The binder covers a largely helical patch on its target, a ribosomal protein eL8/eL30/eS12/Gadd45 domain-containing protein from Lactobacillales. Nonpolar side chains lie there among lysines and arginines, and an 87-residue minibinder meets them with two helices. Every structure and binding outcome described here is computed rather than measured.

Target sequence: MESIDKKKALNLLGMATRARKLISGEEQVLQSIQKEKVNLVICTTNSSENTVKKIKNKCEYYEIPFIQQFTTEEVSQAIGKQRSIIAIADQGFTKSLMKMKGFNDMNE

Starting binder sequence: SKERQEDLEFYQEMVKIAKALIKERKQDIKDAARAVRTGKVKPGGPPPPGATGAERKANLVESKADLVEAKRLRAMLKRIVAALKAM

The two are predicted to dock like this:
């Protein structure tokens, strides 16, 4: 089940937040997708199906990578806000996250 | 151990990211300082909407704060790397 180091991945999200390279919230993420200012979008595994569909369709249209990972609680703890939709706006943080074991197998 | 080596490689990569961020923040400060001095964001370009003198000064202050945070992040990451090497 857990083929990646969840602690490192969540720590990376916290670091991206401190660096002001993490965008969070449905509306803010949608706007950033449309401006093509994001490198990766993450919806939590317990996000509603309607929300996931809307975000995923936007990502597909603008050719931005989309994954579902982590619970809303895990993400919220890592970034310090109650959020189920986030985006990383930095190529370095994105590449490092995507290199973690098993992440590429799960980014459908 | 393999786990320690993987942790070390991860945090060394994070240090590289923090170094690149610091370079980006230094450039942001240069751009913001120019905007305060000249009232322009870049030569010959239109001014951005809402960019009053007060807003340009506030952006410069924020840019400097962003650099401080990037440096703090790098320092924390370098301490983690040093601790992992000592294991």

Each candidate carries one or more swaps in the binder and is compared with the parent, the best design up to that point.

Problem: Binder Leu21, in helix 1, rests on target Ala19, while Glu62, in helix 2, forms a salt bridge with target Arg20. What does L21F/E62D do?

Solution: The pair is predicted to be very damaging, and the parent stays. No reliable bound arrangement emerges, so neither the larger ring nor the shorter acid can be singled out.

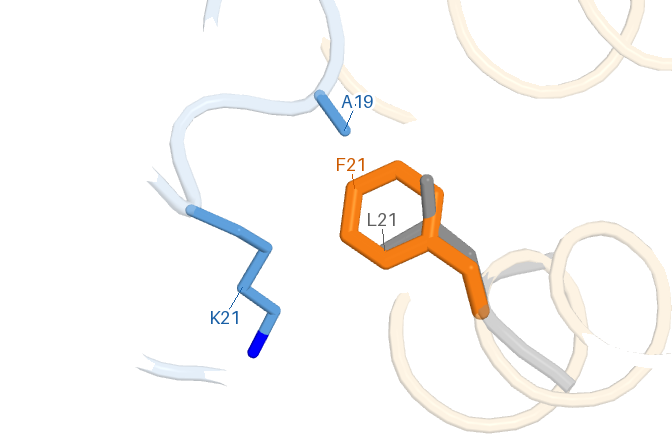
L21F overlaid on the parent's pose near target Ala19 and Lys21, with the old side chain gray, the new one orange and target residues blue. Throughout, dashed lines are the polar contacts of just the one model drawn; the text goes by what most predictions agree on, which may be fewer bonds.

Problem: Binder Ile17 lies against target Gly92 and Phe93. How does I17S fare?

Solution: This swap is predicted to be severely damaging and is dropped. Ser17 only grazes those residues, probably because a small polar side chain cannot cover the nonpolar surface that isoleucine does.

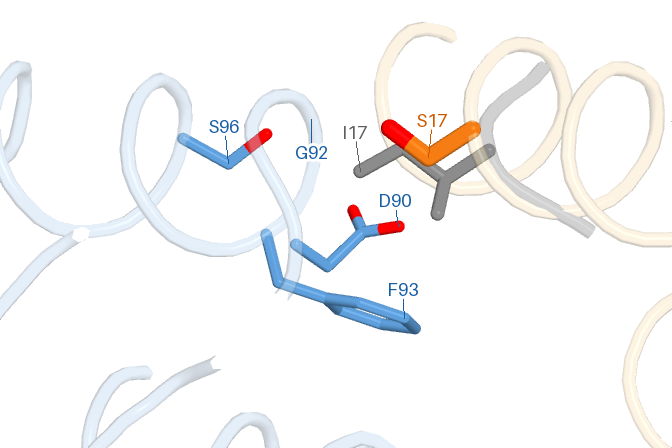
I17S with target Asp90, Gly92, Phe93 and Ser96.

Problem: Binder Met14 contacts target Leu12, Met15 and Phe93, and binder Leu77 also meets Met15. What follows from M14Y/L77Y?

Solution: Heavy damage is predicted, so the parent remains. The candidate cannot be placed with confidence. Two rigid rings may crowd target Met15, though their effects are not separated here.

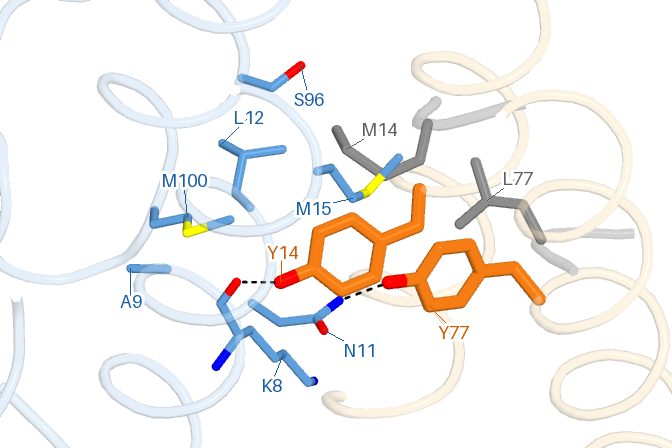
M14Y/L77Y with target residues including Asn11, Leu12 and Met15.

Problem: Binder Glu62 pairs its charge with Arg20, in a target loop. What happens with the neutral amide of E62Q?

Solution: The swap is predicted to be highly advantageous, and this candidate becomes the parent. Gln62 lies against Arg20 without a salt bridge. Binder Asp66 already offers that arginine a negative charge, so a second acid may not repay the cost of shedding its water.

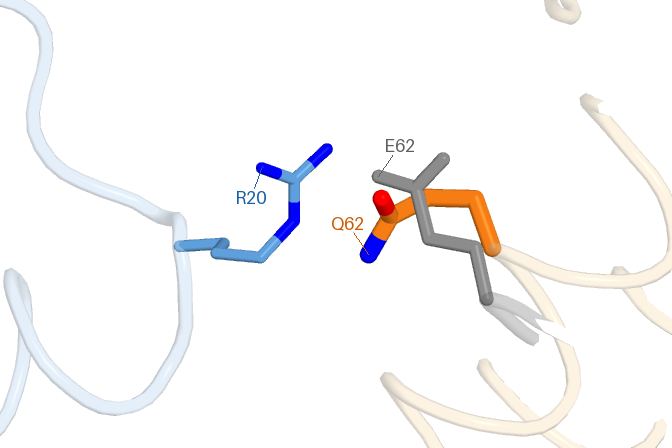
E62Q beside target Arg20.

Problem: Early in binder helix 1, Glu3 brushes target Ile4, Glu6 brushes target Lys8, and Asp7 forms a salt bridge with that lysine. How does E3Y/E6A/D7Y compare?

Solution: Together the swaps are predicted to be advantageous, and all are carried forward. Tyr3 rests on Ile4 and Tyr7 on Ile4 and Lys8, while Ala6 hardly reaches either. Covering the isoleucine and the lysine's hydrocarbon stem plausibly outweighs the lost salt bridge, but the credit belongs to the set.

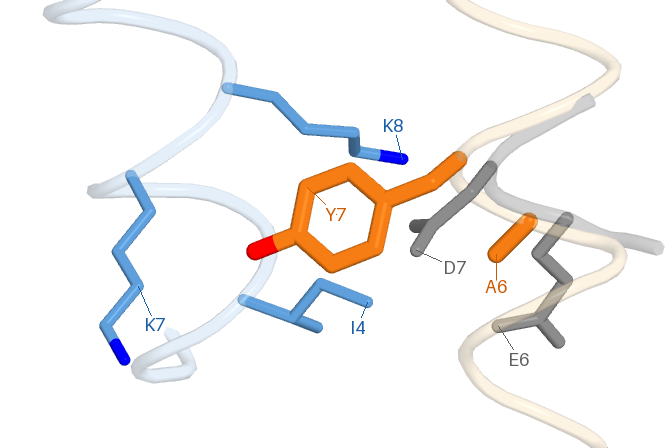
D7Y and E6A with target Ile4, Lys7 and Lys8.

Problem: Binder Glu24 forms a salt bridge with target Lys21 while sitting near the like-charged target Asp90, and binder Leu77 touches target Met15. What comes of E24R/L77Y?

Solution: The candidate is set aside, its swaps predicted to be strongly damaging. It has no dependable pose. Repulsion between Arg24 and Lys21 could contribute, as could the bulk of Tyr77.

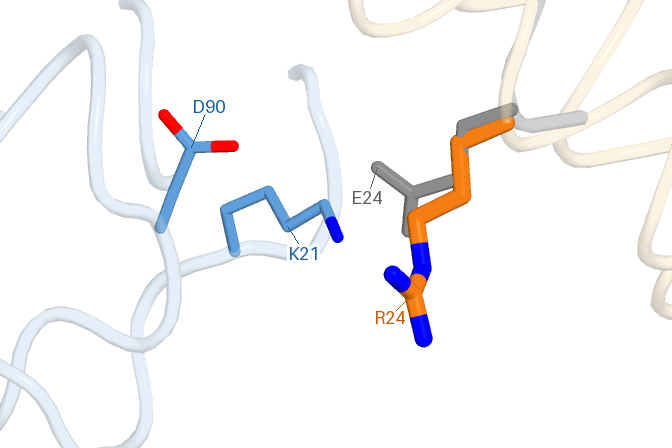
E24R overlaid on the parent's pose near target Lys21 and Asp90.

Problem: Binder Phe10 nestles among target Lys8, Leu12, Met15 and Met100. Binder Leu21 meets target Ala19 and Lys21, and binder Arg72 skims target Arg18. What is the effect of F10V/L21D/R72D?

Solution: The combination is predicted to be very damaging and is not kept. No convincing complex is modelled. Shrinking Phe10 and putting a charge against Ala19 are both plausible causes.

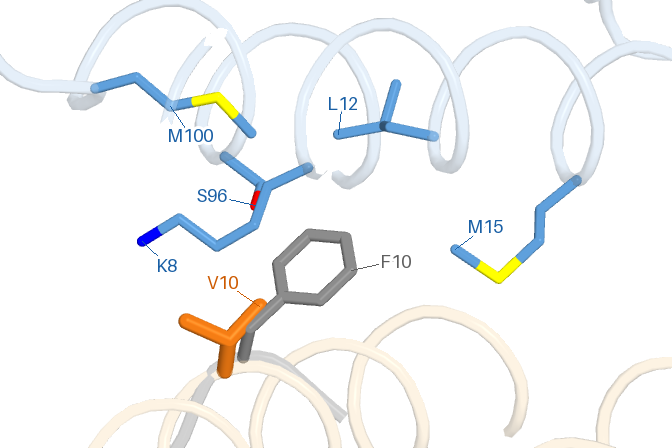
F10V overlaid on the parent's pose among target Lys8, Leu12, Met15, Ser96 and Met100.

Problem: Binder Tyr7 covers target Ile4 and Lys8, while binder Leu73 lightly touches target Met15, Arg18 and Ala19. Where does Y7W/L73F lead?

Solution: It is predicted to be damaging, and the parent stands. Trp7 adds target Lys7 to its contacts, and Phe73 presses on target Met15, Arg18 and Phe93. However, binder Phe10, Met14 and Gln62 lose their packing against target Met15, Leu12 and Arg20, respectively, and Phe10 picks up target Asn11. The larger rings seem to shift the rest of the interface.

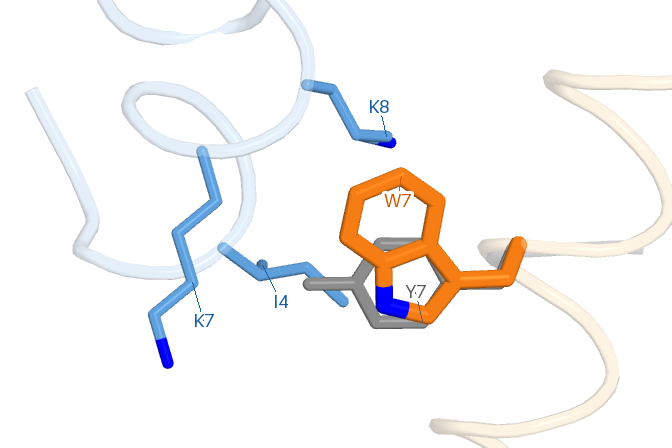
Y7W with target Ile4, Lys7 and Lys8.

Problem: Pro47, in a binder loop, makes no lasting target contact, whereas binder Leu77 leans on target Met15. What does P47L/L77N bring?

Solution: An advantage is predicted, and both swaps pass into the parent. Leu47 likewise has no steady contact and Asn77 only grazes Met15, but binder Met76 now settles on Met15 and binder Leu73 on target Ala19. Helix 2 may seat better with asparagine at 77, although the loop swap could also matter.

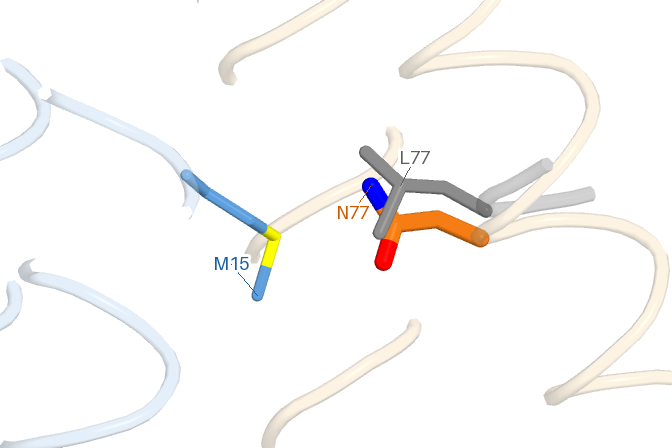
L77N beside target Met15.

Problem: Binder Leu73 now lies on target Arg18 and Ala19, and binder Met76 on target Met15. How is L73M/M76Q received?

Solution: The pair is predicted to be tolerated, with essentially no change, so the parent is retained. Met73 meets target Met15 and Phe93, Gln76 loses steady contact, and binder Leu21 trades Ala19 for Phe93. The gains and losses appear to cancel.

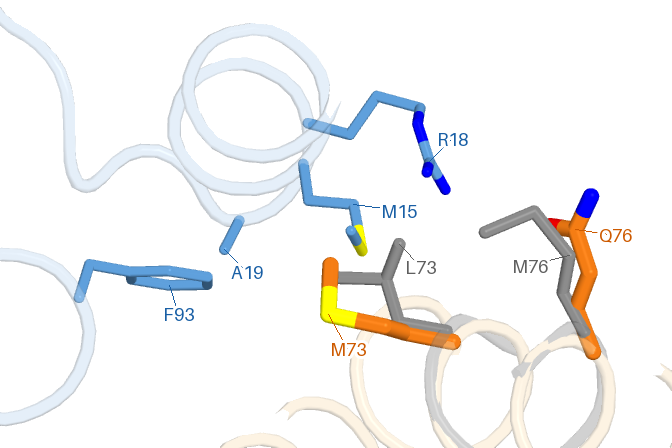
L73M/M76Q with target Met15, Arg18, Ala19 and Phe93.

Problem: Binder Glu13 touches target Ser96, Ile17 covers target Gly92 and Phe93, and Glu24 pairs with target Lys21. What results from E13Y/I17V/E24L?

Solution: These swaps are predicted to be severely damaging and are discarded. The binder's placement is uncertain, so contacts cannot explain the result. A shorter side chain at 17 would echo I17S, but the other swaps may be responsible.

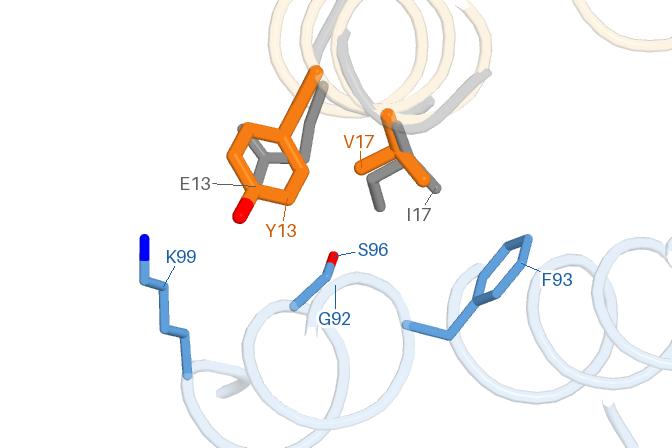
E13Y and I17V overlaid on the parent's pose near target Gly92, Phe93, Ser96 and Lys99.

Problem: Binder Tyr3 rests on target Ile4. What does Y3V change?

Solution: Valine is predicted to be highly damaging, and Tyr3 stays. Val3 holds no steady target contact, although binder Leu73 gains one with target Met15. Valine is probably too short to reach Ile4, and its branching is also less suited to a helix.

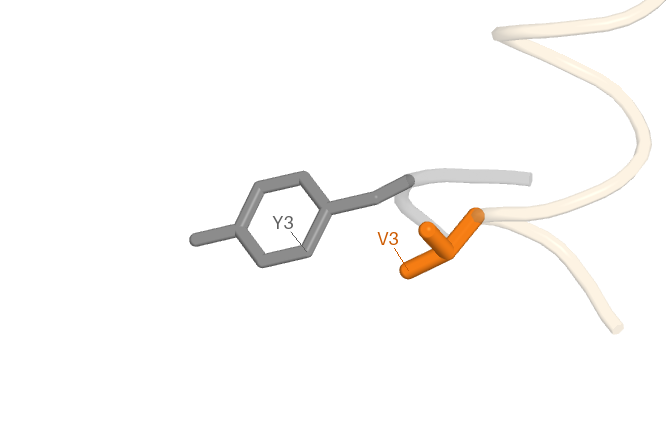
Y3V, with the parent binder overlaid on the candidate's pose.

Problem: Binder Asn77 is at the edge of contact with target Met15. How does N77W turn out?

Solution: The parent keeps asparagine, as tryptophan is predicted to be very damaging. Trp77 reaches target Met15 and Phe93, but binder Met76 comes off Met15 and binder Leu21 off target Ala19. The large ring apparently makes its contacts at the expense of existing ones.

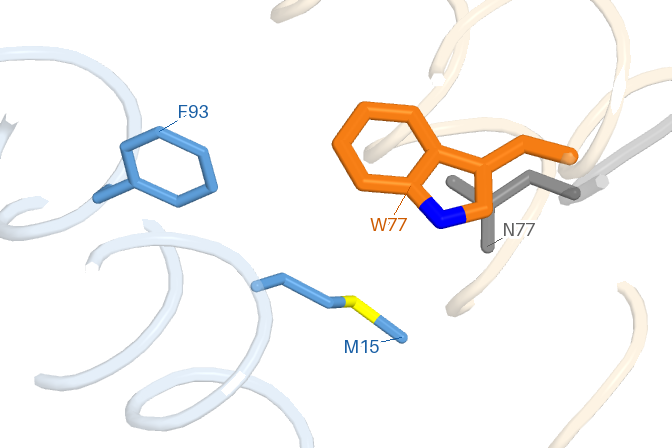
N77W with target Met15 and Phe93.

Problem: Binder Met14 sits against target Leu12 and Met15, and Leu21 against target Ala19. Binder Arg25 hydrogen-bonds to the Ala19 backbone, near the positive target residues Arg20 and Lys21. What about M14Y/L21Q/R25Y?

Solution: Severe damage is predicted, and none of the swaps is kept. Without a trustworthy pose, the cause could lie in altered packing, the removal of arginine's hydrogen bond, or both.

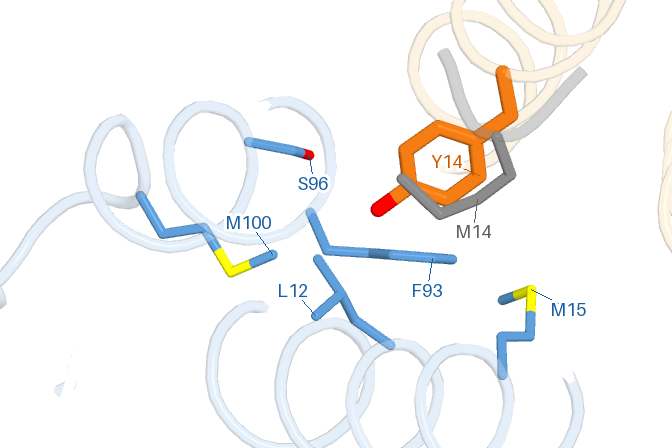
M14Y overlaid on the parent's pose among target Leu12, Met15, Phe93, Ser96 and Met100.

Problem: Binder Tyr7 spans target Ile4 and Lys8. How does Y7L perform?

Solution: Leucine is predicted to be strongly damaging, so Tyr7 remains. No well-defined complex is obtained. Nonpolar character alone seems insufficient here, and tyrosine's flat ring or longer reach may be what counts.

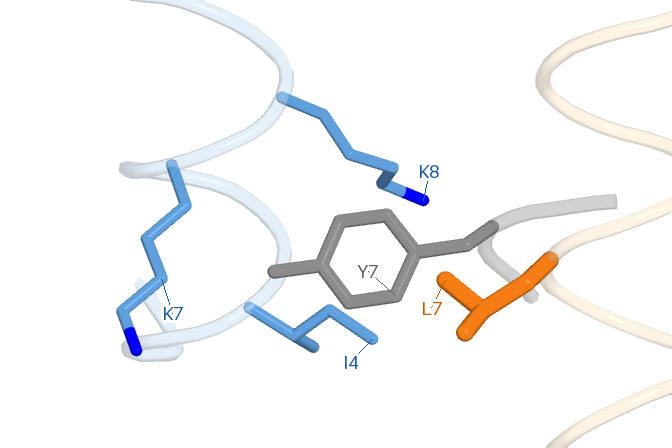
Y7L overlaid on the parent's pose near target Ile4, Lys7 and Lys8.

Problem: Binder Met14 fits against target Leu12 and Met15. What does M14Y do alone?

Solution: By itself it is predicted to be very damaging, and the parent is unchanged. Tyr14 keeps both contacts, but binder Phe10 loses its packing on those same residues, and binder Tyr11 loses its hydrogen bond to target Asn11. The stiff ring likely displaces neighbours that flexible methionine accommodates, which may also help explain the earlier candidates containing M14Y.

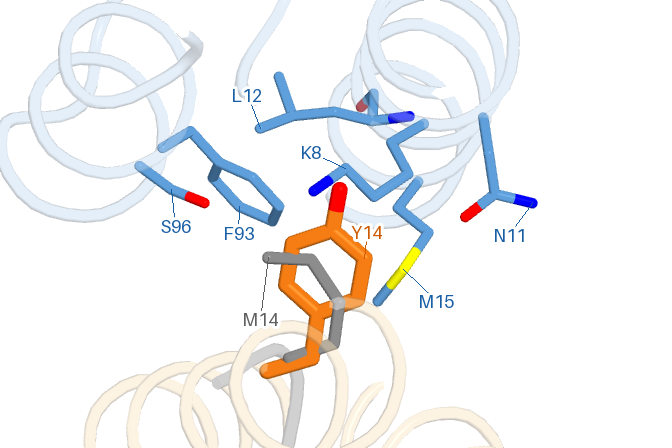
M14Y with target residues including Asn11, Leu12 and Met15.

The best design overall carries E3Y/E6A/D7Y/P47L/E62Q/L77N. These swaps are together predicted to be highly advantageous relative to the start, and the interface is modelled with confidence.

Final binder sequence: SKYRQAYLEFYQEMVKIAKALIKERKQDIKDAARAVRTGKVKPGGPLPPGATGAERKANLVQSKADLVEAKRLRAMNKRIVAALKAM

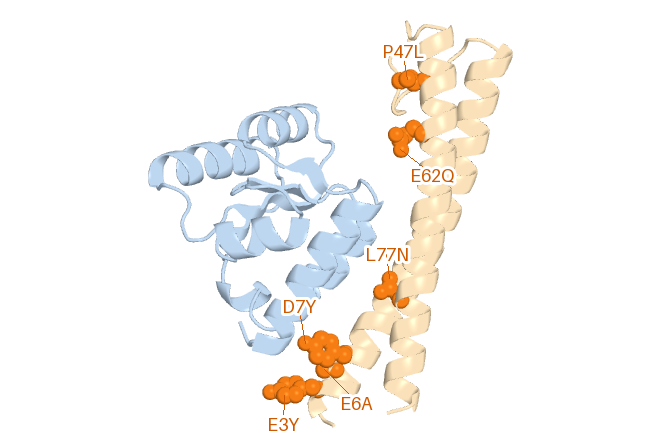
The final complex, with the target pale blue, the binder pale orange and side chains that differ from the start as orange spheres.

Against this target, the predictions favor a closely fitted, mostly nonpolar face on binder helix 1. Tyrosines at 3 and 7 cover target Ile4, with Tyr7 also lying along target Lys8. Binder Phe10 and a flexible Met14 share target Leu12 and Met15, Ile17 covers target Gly92 and Phe93, and Leu21 meets target Ala19. Single swaps support the choices at 3, 7, 14 and 17, whereas 10 and 21 are changed only in combinations. The modelled interface also keeps polar links from binder Tyr11, Glu24 and Arg25 to target Asn11, Lys21 and the Ala19 backbone, respectively.

On helix 2, the predictions favor neutral Gln62 alongside acidic Asp66 at target Arg20, and a modest side chain such as asparagine at 77. Binder Leu73 and Met76 cover target Arg18, Ala19 and Met15, with some room for joint substitution. The computed outcomes argue against small side chains at 3 and 17, leucine at 7, and bulky rings at 14 or 77, where a residue can touch the target well while costing the binder contacts elsewhere.